# Reading an antibody interface on a lipocalin-like protein

The surface covered by this antibody Fv combines a hydrophobic patch, the edges of several strands, and a stretch of loop and helix rich in polar and charged side chains. It belongs to a lipocalin-like domain-containing protein from Gemmatimonas. All structures and binding effects described here come from computation, not from experiment.

Target sequence: MTGSFIACGNDSPTESDGLSGTYIATTLRITPTGQASIDALAQGGSMTVVINDNRSTGGSLTLPAVVTGGAALTASLAGTAVQTGGTIRFQHSADTFVRDLTFTVGAGVLTVTDQAAGSARFTIRLSRQ

Starting design: VH: EVKLEESGGGLVQPGGSMKLSCAASGFSFIFPSIDWVRQSPEKGLEWVAEIKLADDNGAIHYAESVKGRFTVSRDDSKSSVYLQMNSLRAEDTGIYYCSGPLRDYWGQGTLVTVSA VL: QVVLTQSPGIMSASPGEKVTITCSASSSVIDVYWFQQKPGTSPKLWIYSTSNLASGVPARFRGSGSGTSYSLTISRMEAEDAATYYCQQRFPHPYTFGGGTKLEIK

Predicted starting complex, target first:
């Protein structure tokens, strides 16, 4: 019977369509507990995240001393990206606050809005290039 | 300036207990975790534990060789991390370091000797 | 857990000689970190995320590799490079170090 030859598949929408690419932070605000908000980009910081088709990651995080309150920070963002529905988390070998954040997936953007991690709150917009 | 300083080491008998401290200064919100790492002549460097300086889920991880015997904790008001070591064994002998952001900062180490 | 095997365990090199130290993982890791340690001192981060030199590390050092095979190379040995070098992997947990490679000047 034709029923057994019908390509009646499960429609499994992929949440990873269009996720791959190079993302650059267009917003990177850090609000340490009990302190004023810091515009890390305006102070010379930067964040680049590369997400590959296999969900391996690369990129870097750079924060100058004026942002950290101590030594300048430079870290590789090598690792993997794990998507759960409309959110994404990173698993990096470098132990930065980025590992503790849950990003919301949008069209060509990954965002965090006033999210607590450690002793600070973060507002981040990563825009795909 | 970022500084790490370990203290609390010394001589202890097998089965005994000891608490190490790691005083951390010059760190801020970018201080996501501290590792405890130990070193012996026979095994070289050995990772012991990680404590994240996270908010409400301060994730803590242990090497299999110390699980159930060692506990890491922190006191943010004193900018310190602690390693409580119980049921100590001869193989726990070594220099214990705390290591900070991105493994770029290390204390000078504190010697723990477990001997009868 | 991932076992990191460094080779050789000990070696000597003459000034100007090319040096290669290897770090082999029992299963695939994301990247490797290298530490330099001289007697009586704490380890120093030397190379992070496989190929990035830490601040102050001479340009004669290079890190490379992927998957299960990683290396640290010194293009021309200097006396000050004599030290013990450790590799470390930091994903997955638990973190593990290699057994170290003692590099001596000949």
């Amino acid at each position: 019977m034709t029923g057994s030859f019908i390509a009646c598949g499960n429609d499994s929408p992929t949440e990873s369509d269009g996720l791959s690419g190079t993302y650059i932070a267009t917003t990177l605000r850090i609000t340490p507990t009990g302190q004023a908000s810091i515009d890390a980009l305006a102070q010379g910081g930067s964040m680049t995240v590369v997400i590959n088709d296999n969900r391996s990651t690369g990129g870097s995080l750079t924060l100058p001393a004026v942002v950290t309150g101590g030594a300048a920070l430079t870290a590789s963002l090598a690792g993997t990206a794990v998507q759960t529905g409309g959110t994404i988390r990173f698993q990096h070998s470098a132990d930065t606050f980025v590992r503790d954040l849950t990003f919301t997936v949008g069209a060509g953007v990954l965002t965090v809005t006033d999210q607590a991690a450690g002793s600070a709150r973060f507002t981040i917009r990563l825009s795909r290039q | 300036e970022v500084k790490l300083e370990e203290s609390g080491g010394g001589l202890v008998q097998p089965g005994g207990s000891m608490k190490l401290s790691c005083a951390a200064s010059g760190f801020s919100f970018i201080f996501p975790s501290i590792d405890w790492v130990r070193q012996s002549p026979e095994k070289g460097l050995e990772w012991v534990a990680e404590i994240k300086l996270a908010d409400d889920n301060g994730a803590i991880h242990y090497a299999e060789s110390v699980k159930g015997r060692f506990t890491v904790s922190r006191d943010d008001s004193k900018s310190s991390v602690y390693l409580q070591m119980n049921s100590l064994r001869a193989e726990d002998t070594g220099i214990y370091y705390c290591s900070g952001p991105l493994r770029d900062y290390w204390g000078q180490g504190t010697l723990v000797t477990v001997s009868a | 857990q991932v076992v990191l095997t460094q080779s050789p365990g000990i070696m000597s090199a003459s000034p100007g000689e090319k040096v290669t130290i290897t770090c082999s993982a029992s299963s695939s890791v994301i990247d490797v970190y290298w530490f330099q340690q001289k007697p009586g001192t704490s380890p120093k981060l030397w190379i992070y995320s496989t190929s990035n030199l830490a601040s102050g590390v001479p340009a004669r050092f290079r890190g490379s590799g992927s998957g299960t095979s990683y290396s640290l190379t010194i293009s021309r040995m200097e006396a000050e490079d004599a030290a013990t070098y450790y590799c470390q992997q930091r994903f997955p947990h638990p973190y593990t170090f290699g057994g170290g490679t003692k590099l001596e000047i000949k």

Numbering runs sequentially along each chain, without a standard antibody scheme. Binder residues carry VH or VL, and all others belong to the target. Each round is compared with the running best, initially the starting design.

## VL D31S

Can serine stand in for aspartate in CDR-L1? VL D31S is strongly disfavored by the calculation. The aspartate hydrogen-bonds to S93 in a target loop, whereas the serine variant yields no reliable binding geometry. Serine may be too short to keep that bond, though there is no dependable structure to confirm this.

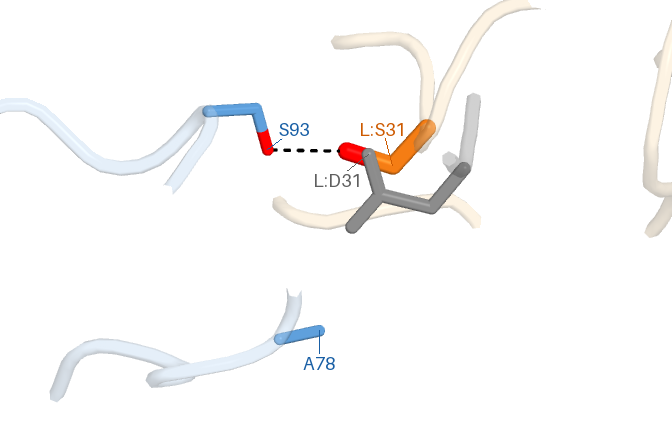
VL D31S near target A78 and S93, with the old side chain gray, the new one orange and target residues blue. These views use one predicted model apiece and draw its polar contacts as dashes; the text goes by what most predictions agree on, which may be fewer bonds.

## VH L102I

What happens when a CDR-H3 leucine becomes its isomer? VH L102I performs about as well in silico, and the running best stays. Leucine touches L73, A75, A94 and D95, and its backbone hydrogen-bonds to D95. Isoleucine keeps only the A94 contact, but VH S33 gains a backbone hydrogen bond to D95, which may compensate.

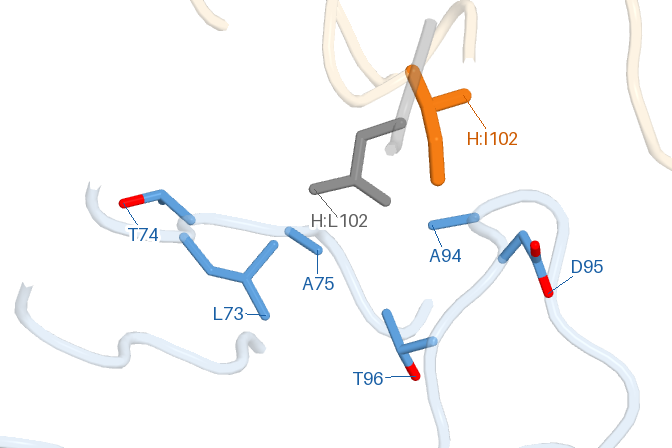
VH L102I with target L73, A75, A94 and D95.

## VH F29N

How does a polar amide fare in place of a CDR-H1 ring? By the model, VH F29N is much less likely to bind. Phenylalanine nestles among target I30, P32, V67, A120 and F122, while asparagine meets only S119. The binder shifts, and VH R103 loses its salt bridge to D95. A small polar group is probably a poor filler for this hydrophobic patch.

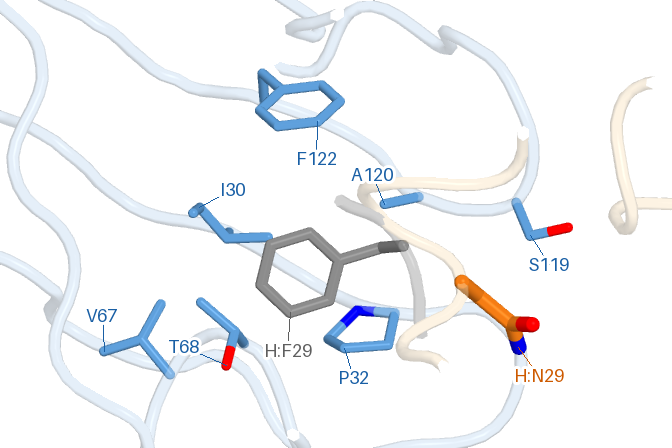
VH F29N with target I30, P32, V67, S119, A120 and F122.

## VL I30A

What comes of trimming an isoleucine in CDR-L1? VL I30A underperforms in silico. Isoleucine lies against A78 and G79, and alanine reaches only A78. Despite new contacts elsewhere, the hydrogen bonds from VH S33 to D95 and from VL Y33 to the A94 backbone disappear. The larger side chain may help seat the neighboring loops.

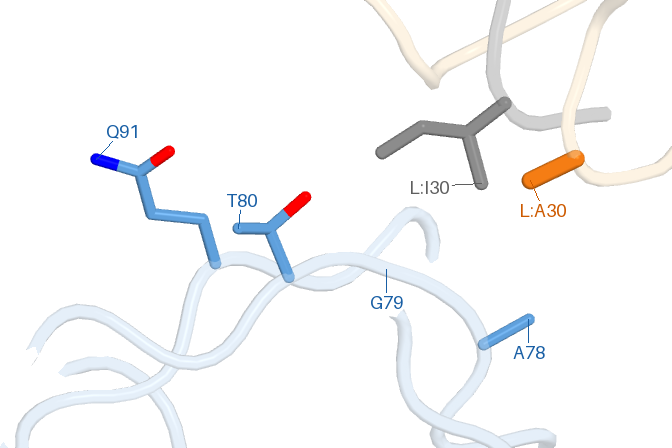
VL I30A with target A78 and G79.

## VH F29M

Can a flexible hydrophobic chain do the work of phenylalanine? The calculation disfavors VH F29M, though less severely than asparagine. Of the patch that the ring covers, methionine touches only target I30, and VH D56 now sits near the like-charged D100. Together, these variants suggest that hydrophobicity helps but the ring's breadth matters too.

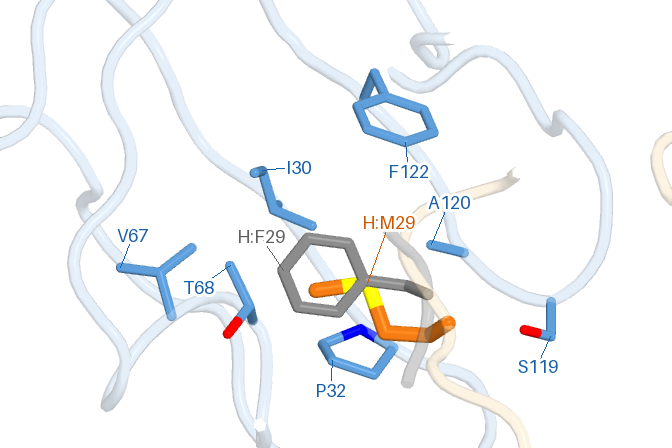
VH F29M with target I30, P32, V67, A120 and F122.

## VH S28M

What about a longer side chain at the rim of CDR-H1? VH S28M underperforms by a wide margin in silico. Serine only grazes T68 and S119, and methionine merely brushes Q35. Such faint contacts do not explain so large a drop.

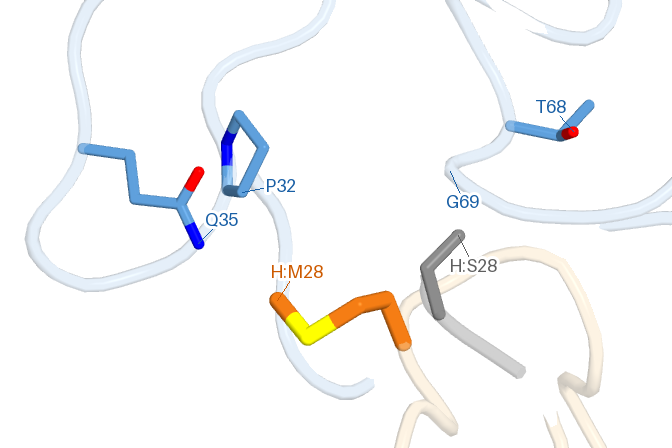
VH S28M with target Q35 and T68.

## VL F91Q

Does glutamine suit a CDR-L3 position facing polar residues? The model makes VL F91Q far less likely to bind. Old and new side chains both rest against target Q91 and S93, so the contacts leave the result unexplained. A rigid, flat ring may simply cover this surface better than a flexible amide.

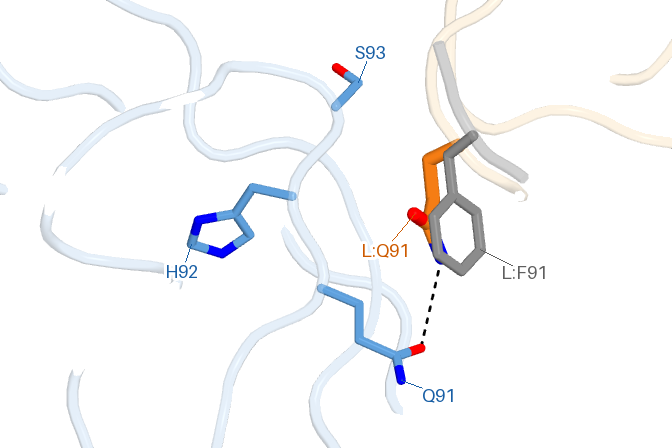
VL F91Q with target Q91, H92 and S93.

## VL S49R

How is arginine received in CDR-L2? VL S49R is heavily disfavored by the calculation. Serine hydrogen-bonds to S76 on a target strand, but with arginine the model cannot settle on a trustworthy complex. A long, charged chain plausibly crowds a spot suited to a small hydroxyl.

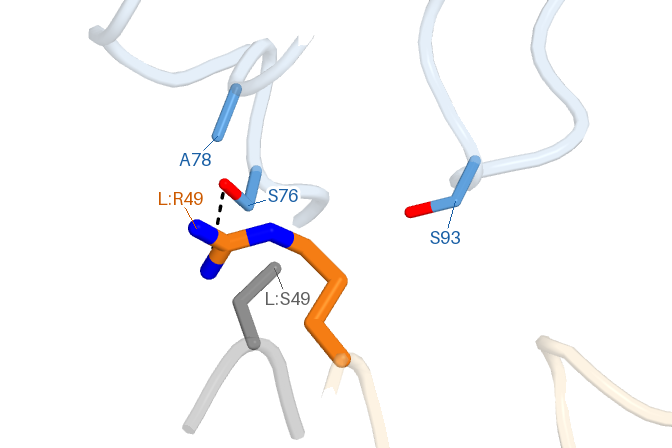
VL S49R with target S76, A78 and S93.

## VH K52R

Does it matter which basic residue sits in CDR-H2? VH K52R outperforms the running best in silico and is carried forward. Lysine forms a salt bridge with D100, close to the like-charged R99. Arginine keeps that bridge, adds one to D95, hydrogen-bonds to the T96 backbone and leans against R99.

Its broad guanidinium group can serve several partners at once, which probably outweighs the nearby positive charge and the loss of the VH R103 bridge to D95. VH A54 also gains contact with D100, and VL F91 with H92.

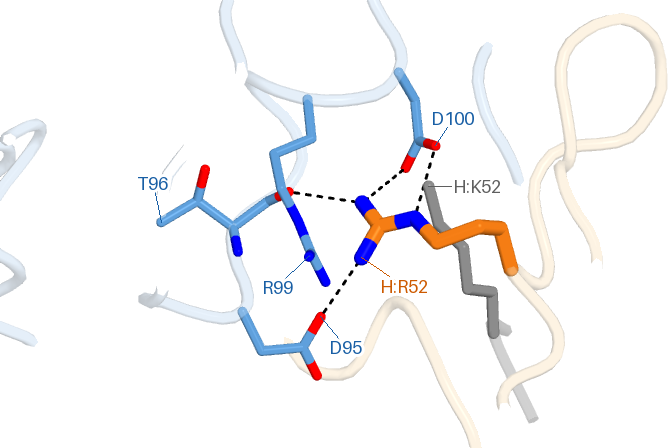
VH K52R with target D95, T96, R99 and D100.

## VH A54P

What does proline do further along CDR-H2? With VH A54P, binding becomes less likely by the model. Alanine fits against D100 and A117, whereas proline meets G118 instead, and the backbone hydrogen bond from VH F29 to S119 is lost. Proline's constrained backbone may alter how the loops sit.

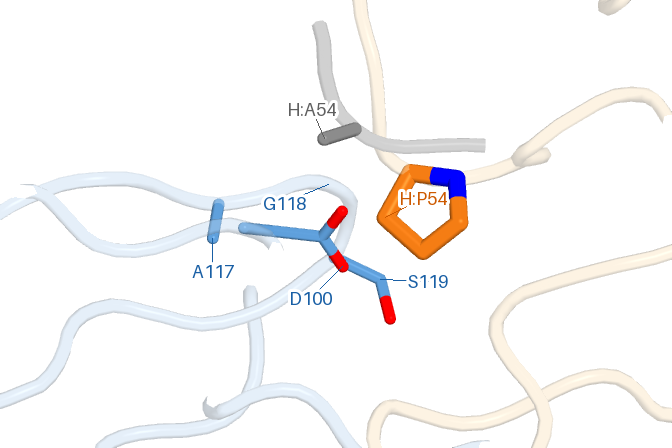
VH A54P with target D100, A117, G118 and S119.

## VH L102F

How does an aromatic ring fare in CDR-H3? The calculation disfavors VH L102F. In the running best, leucine now touches only A94. Phenylalanine reaches L73, A75, D95 and T96, its backbone hydrogen-bonds to D95, and the VH R103 salt bridge returns. However, VL R90 ends up near the like-charged R99. That repulsion or the ring's bulk may be the cost, so added contacts alone are an unreliable guide.

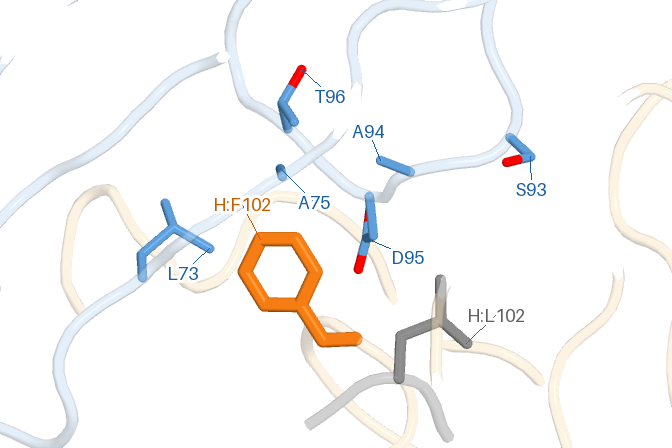
VH L102F with target L73, A75, A94, D95 and T96.

## VL R90L

Can leucine replace arginine in CDR-L3? VL R90L falls far short of the running best in silico. Both residues contact S93, but VH R52 loses its hydrogen bond to the T96 backbone and VL F91 leaves H92. The arginine may support the surrounding network, perhaps through its positive charge near this acidic stretch.

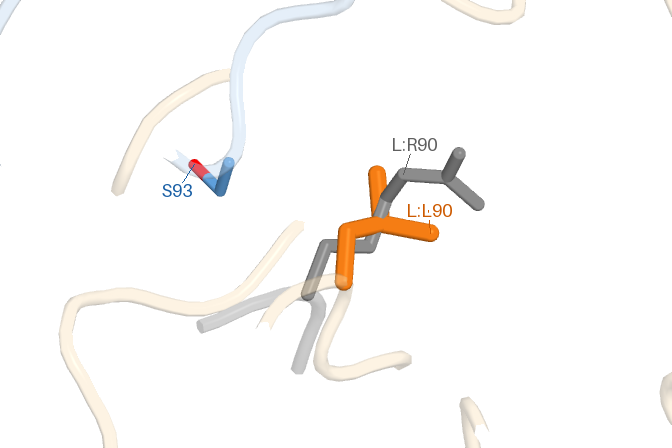
VL R90L with target S93.

## VH P32Q

What follows when a CDR-H1 proline gives way to glutamine? VH P32Q is less likely to bind, by the model. Proline sits against D95, T96 and F97, and glutamine keeps only the latter pair. VH F29 moves off target P32 toward L63 and T68, while VL F91 loses H92. The flexible polar chain seems to replace proline's compact packing poorly.

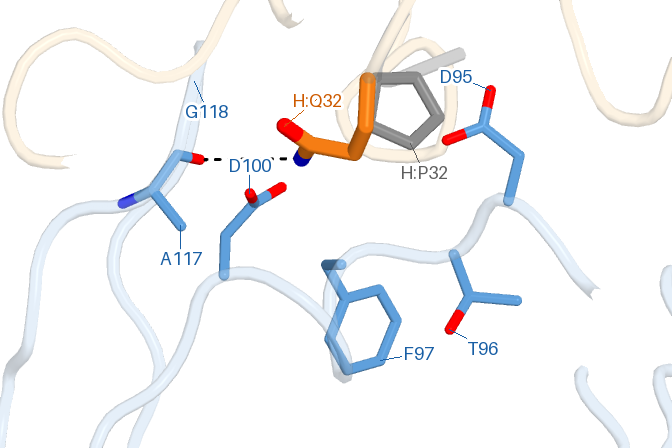
VH P32Q with target D95, T96 and F97.

## VH F31L

Does a CDR-H1 residue with no steady target contact matter? VH F31L is favored by the calculation and joins VH K52R in the running best. Leucine makes no lasting contact either, so the effect is presumably indirect, through loop shape.

The backbone hydrogen bond to S119 passes from VH F29 to VH F27, and VH R103 gains one to the A71 backbone. Against that, VH S33 loses its bond to D95, VL F91 loses H92, and VH D35 approaches the like-charged D95. The contacts alone do not settle why the balance improves.

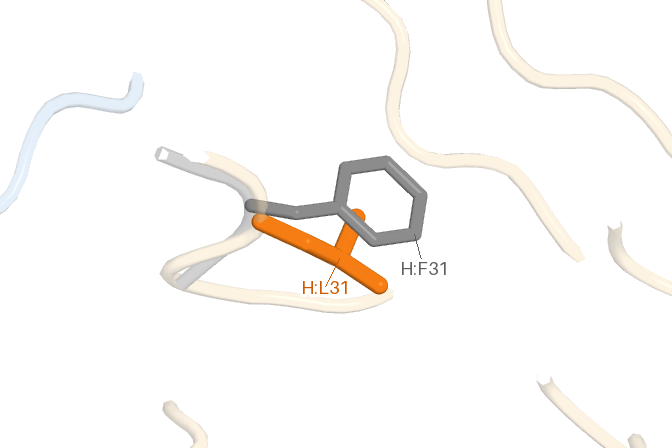
VH F31L, with no target residue close enough to be drawn.

## VH P32F

And what if that CDR-H1 proline becomes phenylalanine? VH P32F comes out about level in silico, so the running best is unchanged. Proline contacts D95 and T96, while phenylalanine lies against T68 and L73 as the binder shifts. VH S28 gains hydrogen bonds to the V67 and T68 backbone, but VH F27 loses S119 and VH F29 leaves target I30 and P32. These gains and losses appear to cancel.

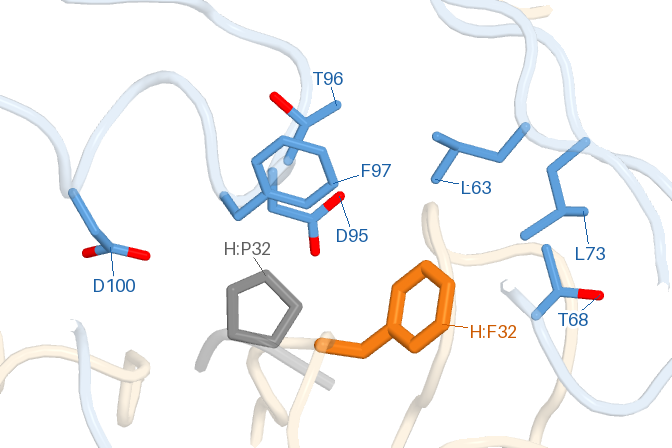
VH P32F with target T68, L73, D95 and T96.

## What this target asks of a binder

The overall best design carries VH F31L/K52R. It far outperforms the starting design in silico, and its interface is predicted with confidence.

Final design: VH: EVKLEESGGGLVQPGGSMKLSCAASGFSFILPSIDWVRQSPEKGLEWVAEIRLADDNGAIHYAESVKGRFTVSRDDSKSSVYLQMNSLRAEDTGIYYCSGPLRDYWGQGTLVTVSA VL: QVVLTQSPGIMSASPGEKVTITCSASSSVIDVYWFQQKPGTSPKLWIYSTSNLASGVPARFRGSGSGTSYSLTISRMEAEDAATYYCQQRFPHPYTFGGGTKLEIK

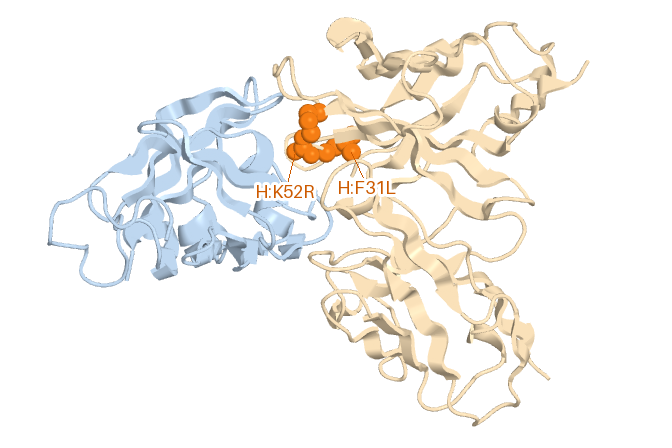
The whole final complex, with the target pale blue, the binder pale orange and side chains that differ from the start as orange spheres.

The predictions favor an aromatic ring at VH 29, covering the hydrophobic patch around target I30, P32, V67 and F97, and arginine at VH 52, bridging D95 and D100. In the final model, VL R90 also pairs with D95, and VH E50 with R99. Around S93, the preferred residues are the hydrogen-bonding VL D31, joined by the untested VL Y33, and the aromatic VL F91.

In supporting positions, the calculation favors leucine at VH 31, isoleucine at VL 30, alanine at VH 54, and serine at VH 28 and VL 49. VH 102 accepts leucine or isoleucine, and VH 32 proline or, with a shifted fit, phenylalanine.

The predictions argue against swapping the contacting rings for polar or flexible chains, shortening VL I30 or VL D31, and replacing VL R90 with leucine. They also disfavor long chains at VH 28 and VL 49, glutamine at VH 32, proline at VH 54 and phenylalanine at VH 102.